# Refining a helical minibinder against a bacterial nucleotidyltransferase

The starting design was a 65-residue minibinder that rested its first and third helices against a bacterial nucleotidyltransferase.

Target sequence: MNRLRKMDSGYSCYVYCKNELAVVLGEQGQKLDRTLSSLVSAKILTRAARGVYVFAYSSHIGEGTLHQVARRLRPGELVWESLESALSRWNMISQIPVDRVTFMTTGREGETRTPYGVIEFTHCKLQWSRILPNLIARDGGLTPLASKQWAYRDLKATGRNLDLMDMDELEDDDDWN

Starting binder sequence: MDRLVEEILRWAKAIFGVFNPKYREIAERVIRRAVEETGKEEDELTPEERLRVRTDVLEEARKLA

On binder helix 1, W11 lay against the target's loop residues L135, I136, A137 and P144. Binder A14 and I15 made backbone hydrogen bonds to target R71, while I15 also touched target L78 and F16 met target W128.

Along binder helix 3, L51 rested on target P133, T55 on S129 and L132, and L58 on L132. Binder E59 and R62 both leaned on target W128, and R62 added a hydrogen bond to the backbone of target G76 and a salt bridge with E77.

All structures and binding outcomes here were predicted by computation, not measured. Mutations always refer to the binder.

## Candidate 1: A14S

A14S was predicted to be a large improvement. The serine, in helix 1, kept alanine's backbone hydrogen bond to target R71, settled against A137 and P144, and hydrogen-bonded to the backbones of R138 and L142. Binder I15 also gained contact with target P144. A small hydroxyl probably suited this site because it could satisfy the loop's backbone without crowding it. This design became the running best.

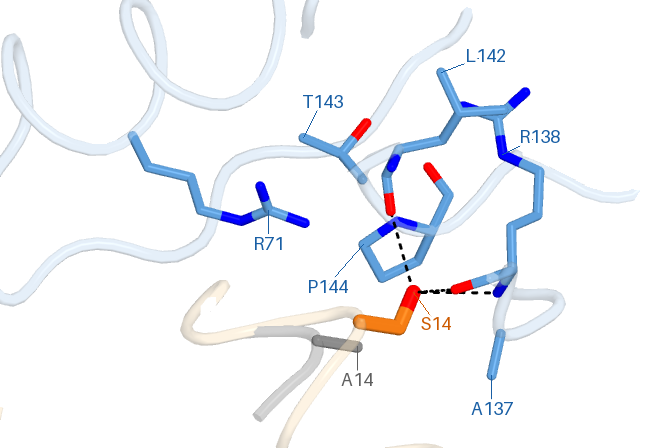
A14S is shown with the old side chain in gray, the new one in orange, and target residues including R71, R138 and L142 in blue. Each close-up shows one of several predicted models, with close polar atoms joined by dashes; some don't hold up in repeat predictions, and the text doesn't count them.

## Candidate 2: E59K

Following E59K, predicted affinity decreased relative to the running best. The helix 3 glutamate had only grazed target W128 and S129, whereas lysine lay against W128. Closer contact did not explain the loss, though the charge reversal may have contributed. E59 was retained.

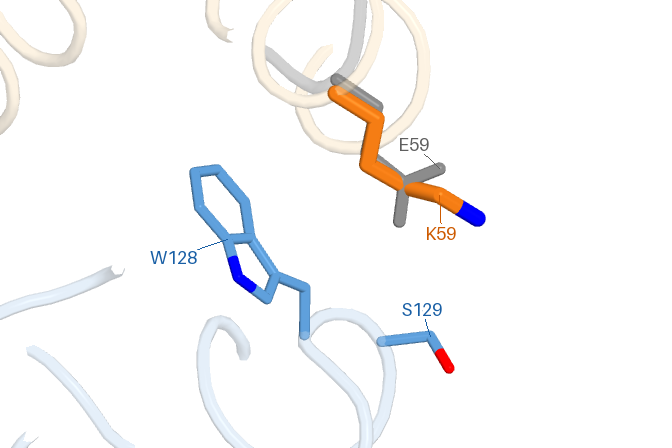
E59K is shown beside target W128 and S129.

## Candidate 3: W11L

With W11L present, the binder's hold was expected to loosen sharply. Tryptophan had covered target L135, I136 and A137, but the leucine variant could not be placed reliably. The smaller side chain plausibly lacked the broad face needed to cover this nonpolar stretch, and the mutation was dropped.

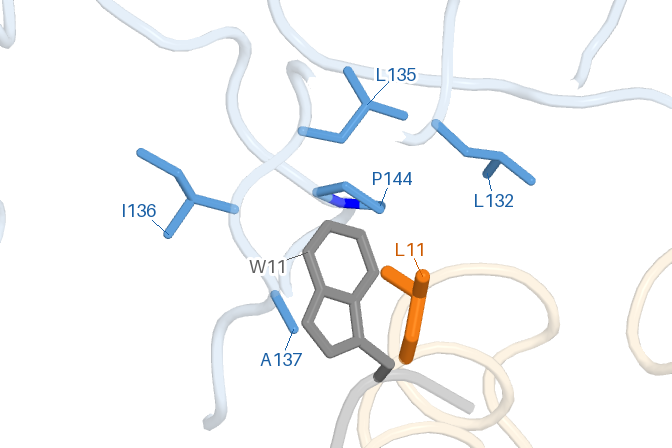
W11L is shown with target L135, I136, A137 and their neighbors.

## Candidate 4: L51V and T55N

Bearing L51V and T55N, the binder was predicted to bind far less strongly. On helix 3, valine lost leucine's contact with target P133, and asparagine merely brushed L132 where threonine had rested on S129. Thinner packing was a reasonable explanation, but the effects could not be separated. Neither mutation was kept.

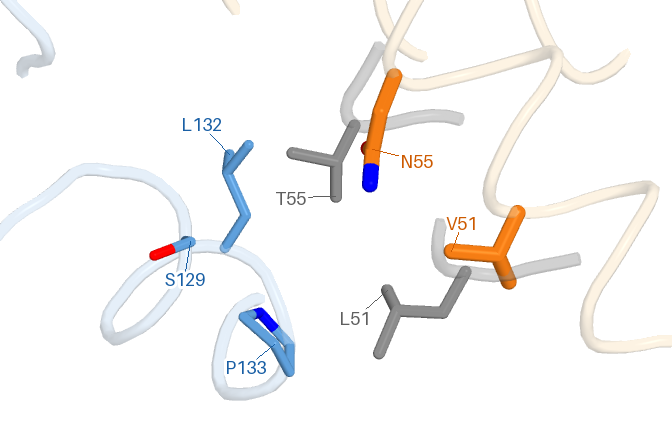
L51V and T55N are shown near target S129, L132 and P133.

## Candidate 5: L51I and R62L

The pairing of L51I and R62L was computed to be a large regression from the running best. Isoleucine still met target P133, and leucine at position 62 kept arginine's contact with target W128 while adding G76. These contacts did not account for the decline, and both mutations were discarded.

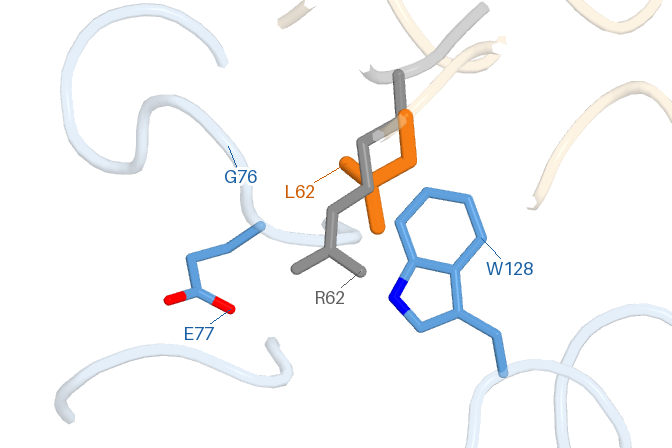
R62L is shown beside target G76, E77 and W128.

## Candidate 6: R54Y

With R54Y, predicted binding weakened greatly. The helix 3 arginine had only skimmed target L132, yet the tyrosine variant had no dependable binding geometry. A rigid ring may have been harder to accommodate than a flexible, charged chain. R54 stayed.

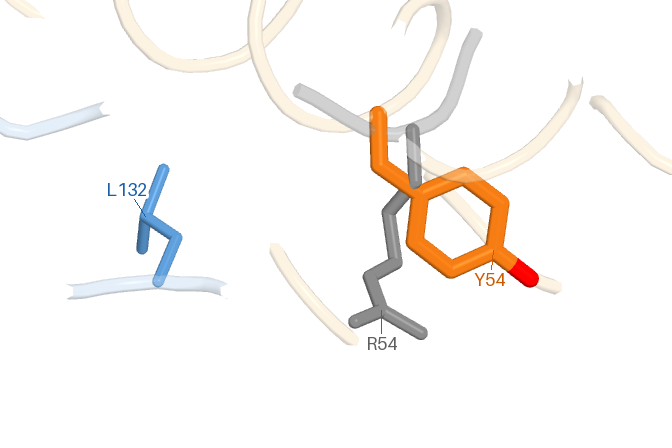
R54Y is shown next to target L132.

## Candidate 7: A12V and F16Y

A12V with F16Y was predicted to be a major setback. Position 12 in helix 1 made no lasting target contact with either side chain, and tyrosine at position 16 met target W128 as phenylalanine had. Binder S14, however, lost its hydrogen bond to the target's R138 backbone, suggesting a subtle shift of the helix. The pair was set aside.

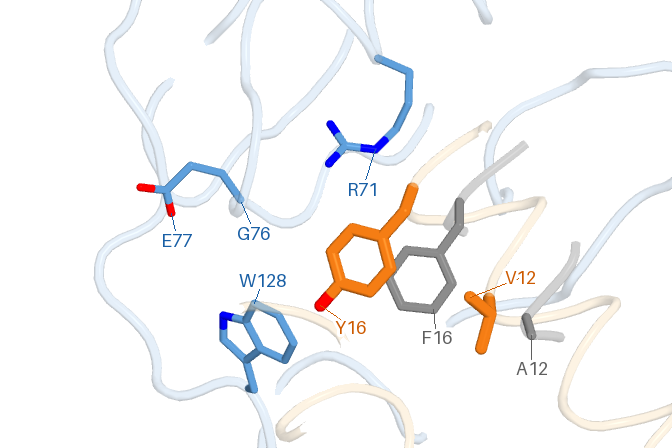
A12V and F16Y are shown with target R71, G76, E77 and W128.

## Candidate 8: F16Y

Following F16Y alone, modelled affinity fell far below that of the running best. The ring still lay on target W128, and binder R62 even gained contact with target G76, so the contacts offered no clear cause. The added hydroxyl may have been costly to shield from water. F16Y was thus sufficient for a large predicted loss without A12V, and F16 was retained.

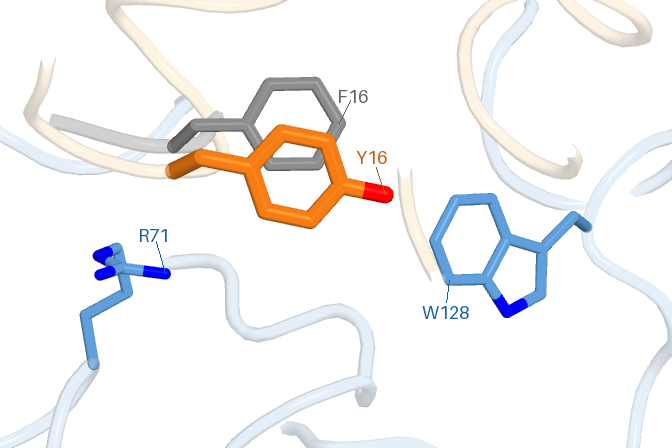
F16Y is shown beside target R71 and W128.

## Candidate 9: L58R

Once L58R was present, the binder's hold was expected to loosen severely. Leucine on helix 3 had nestled against target L132, while the arginine variant yielded no trustworthy placement. Putting a charge into a contact between leucines was probably unfavorable. L58 remained.

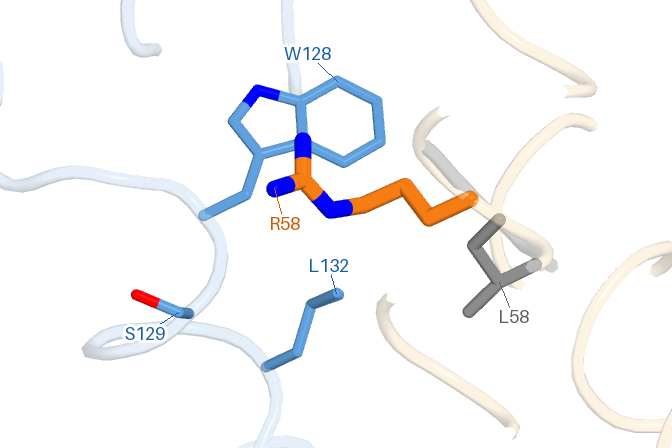
L58R is shown laid onto the earlier design's pose, near target W128, S129 and L132.

## Candidate 10: R54K and L58Q

Carrying R54K and L58Q, the binder was computed to bind much more weakly. R54 had touched target L132 lightly and L58 more fully, but the variant's position on the target was uncertain. The result fitted a need for a nonpolar residue at position 58, although R54K could also have contributed. Neither was carried forward.

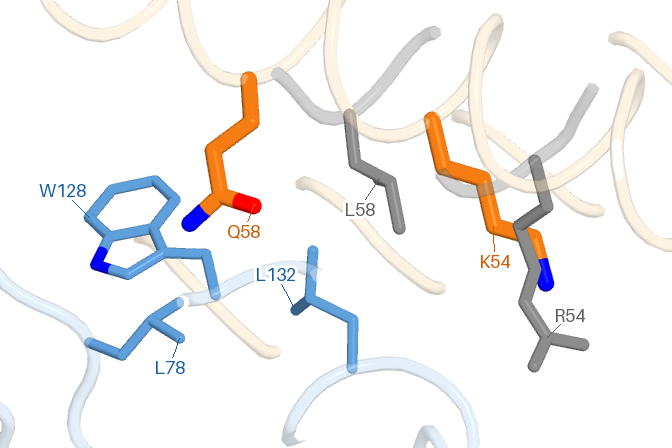
R54K and L58Q are shown with target L78, W128 and L132.

## Candidate 11: W11H and S14E

W11H together with S14E registered as a steep predicted regression. No reliable arrangement emerged to replace W11's packing on target L135, I136 and A137 or S14's bonds to the target loop. Histidine offered less nonpolar surface, and glutamate brought length and charge to a site that had suited serine. Either could have been responsible, and both were dropped.

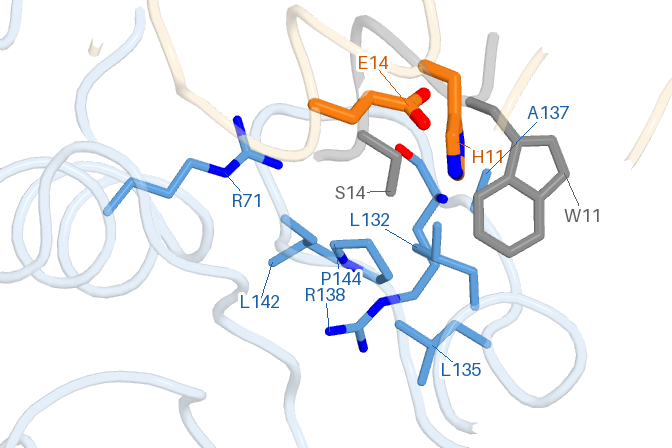
W11H and S14E are shown among target residues including L135, A137, R138 and L142.

## Candidate 12: R10Y and V30I

With R10Y and V30I, predicted binding improved. Arginine in helix 1 had scarcely reached target A137 and D139, whereas tyrosine lay along A137, R138 and D139 and hydrogen-bonded to the D139 backbone. Position 30, in helix 2, had no persistent target contact before or after. The visible change was at position 10, but neither mutation was tested alone. Both entered the running best, joining A14S.

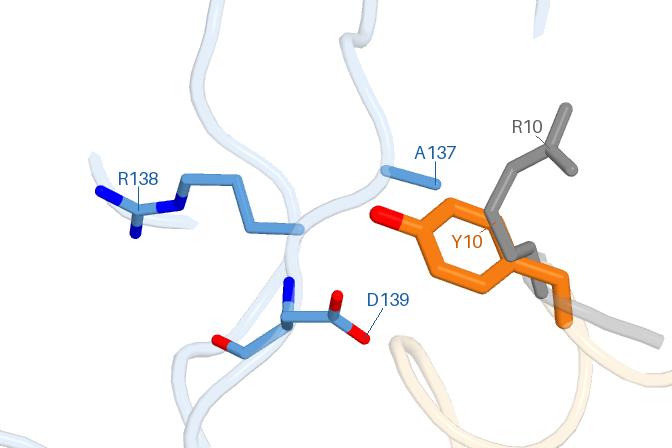
R10Y is shown beside target A137, R138 and D139.

## Candidate 13: L51I and E59A

L51I with E59A was predicted to be a setback. Isoleucine preserved the contact with target P133, but alanine gave up the contact that E59 made with target W128 in the running best. Taken with E59K, this suggested a preference for glutamate, though L51I might have shared the blame. Neither was kept.

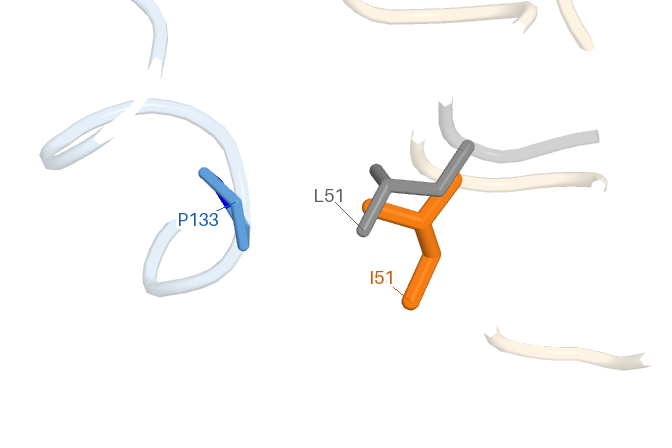
L51I is shown next to target P133.

## Candidate 14: W11F and I15V

Following W11F and I15V, computed affinity increased over the running best. Phenylalanine stayed on target L135 and A137 and exchanged I136 for L132. Valine kept the backbone hydrogen bond to target R71 and the contact with P144, but no longer reached L78.

Contacts changed on helix 3 as well. Binder R54 gained hydrogen bonds to the backbones of target L132 and L135, E59 traded packing on target W128 for a bond to the S129 backbone, and L51 left target P133. The smaller side chains may have let the binder settle differently, though neither could be credited alone. Both joined the running best.

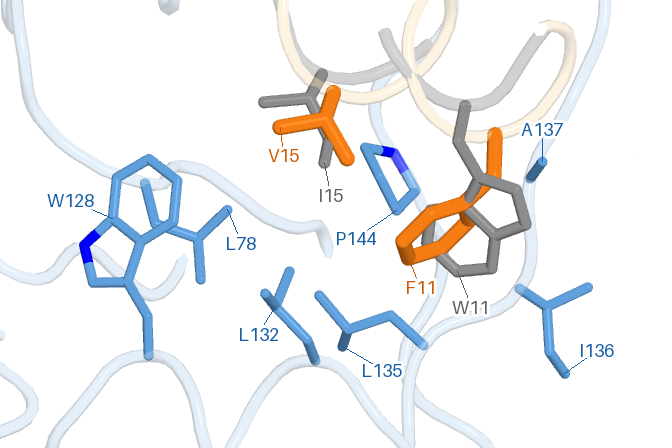
W11F and I15V are shown among target residues including L78, L132, L135, A137 and P144.

## Candidate 15: Y10V

With Y10V present, the binder's hold was expected to stay about the same. Tyrosine had lain along target A137, R138 and D139, bonding to both the backbone and side chain of D139, while valine only grazed A137 and D139. Those interactions therefore seemed dispensable, and the gain in candidate 12 may have come from removing arginine or from V30I. Y10 stayed.

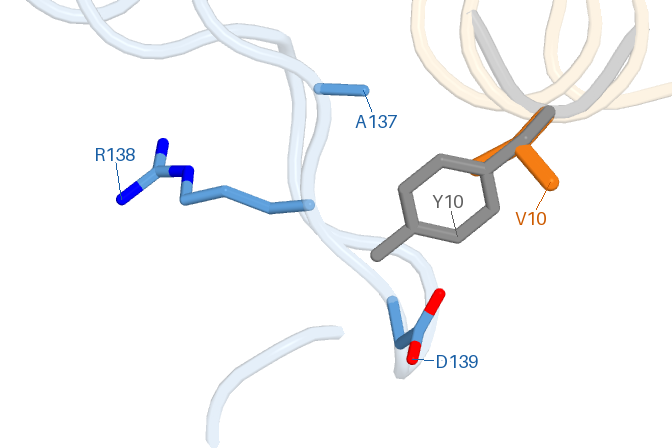
Y10V is shown with target A137, R138 and D139.

## Candidate 16: Y10F

Bearing Y10F, the binder was predicted to bind with roughly unchanged strength. Phenylalanine preserved the packing on target A137, R138 and D139 but lost the hydrogen bonds to D139. As with valine, those bonds appeared to add little, perhaps because water could replace them. The running best was unchanged.

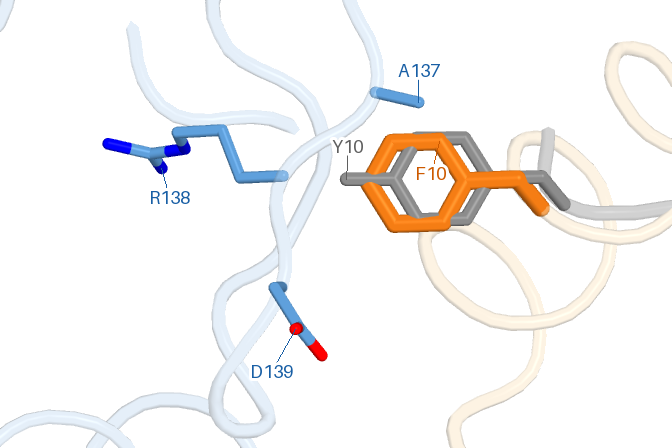
Y10F is shown near target A137, R138 and D139.

## Candidate 17: F11Y

F11Y came out as a predicted regression from the running best. Tyrosine kept the contacts with target L132, L135 and A137 and added a hydrogen bond to the L132 backbone. That bond may not have repaid the cost of stripping water from a hydroxyl in nonpolar surroundings. F11 was retained.

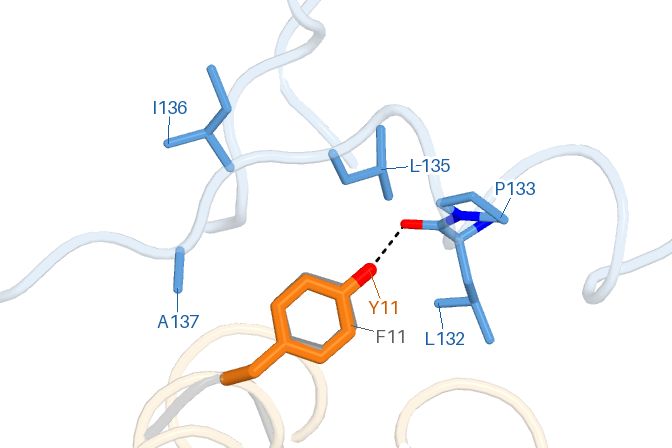
F11Y is shown with target L132, L135, A137 and their neighbors.

## Candidate 18: G17D and R62F

With G17D and R62F, modelled binding weakened greatly. Glycine, in the loop after helix 1, had lightly touched target Q68 and R71, whereas aspartate pressed against R71 and formed salt bridges with R71 and R72. Phenylalanine at position 62 kept contact with target W128 and added G76. Meanwhile, binder S14 lost its bond to the target's L142 backbone and its contact with P144. Disturbing that serine or removing R62 may have outweighed the salt bridges, and both mutations were discarded.

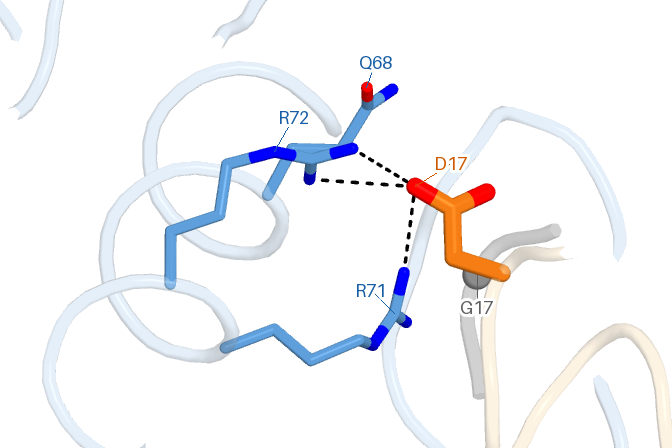
G17D is shown beside target Q68, R71 and R72.

## The final design

The best design overall was candidate 14, carrying R10Y, W11F, A14S, I15V and V30I. It was predicted to bind far better than the start, and its interface was modelled with confidence.

Final binder sequence: MDRLVEEILYFAKSVFGVFNPKYREIAERIIRRAVEETGKEEDELTPEERLRVRTDVLEEARKLA

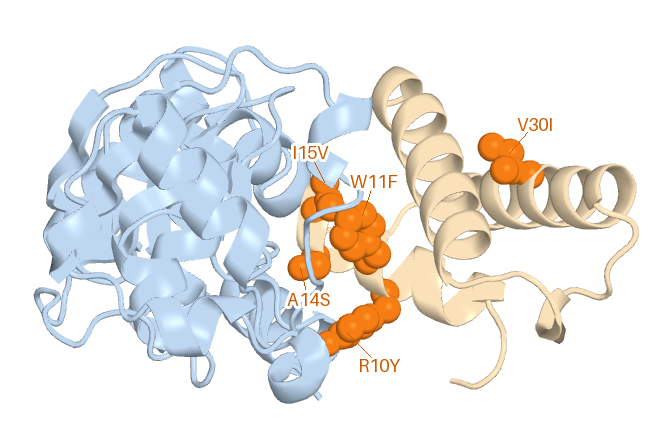
The final complex is shown with the target in pale blue, the binder in pale orange, and side chains that differ from the start as orange spheres.

## What this target wants from a binder

On helix 1, the predictions favored a nonpolar aromatic ring at position 11, against target L132, L135 and A137, and serine at 14, bonded to the target backbone at R138 and L142. Phenylalanine was preferred at 16, against target W128. Valine at 15 did well alongside F11, while position 10 accepted tyrosine, phenylalanine or valine about equally.

On helix 3, they favored leucine at 58 against target L132, arginine at 54 near the backbones of target L132 and L135, and glutamate at 59 near target S129. Keeping binder L51, T55 and R62 also looked prudent, although that evidence came only from paired mutations.

The predictions disfavored tyrosine at 11, 16 or 54, leucine at 11, and a positive charge at 58 or 59. Pairs that replaced S14 or disturbed its hydrogen bonds also fared poorly, even when they added salt bridges elsewhere.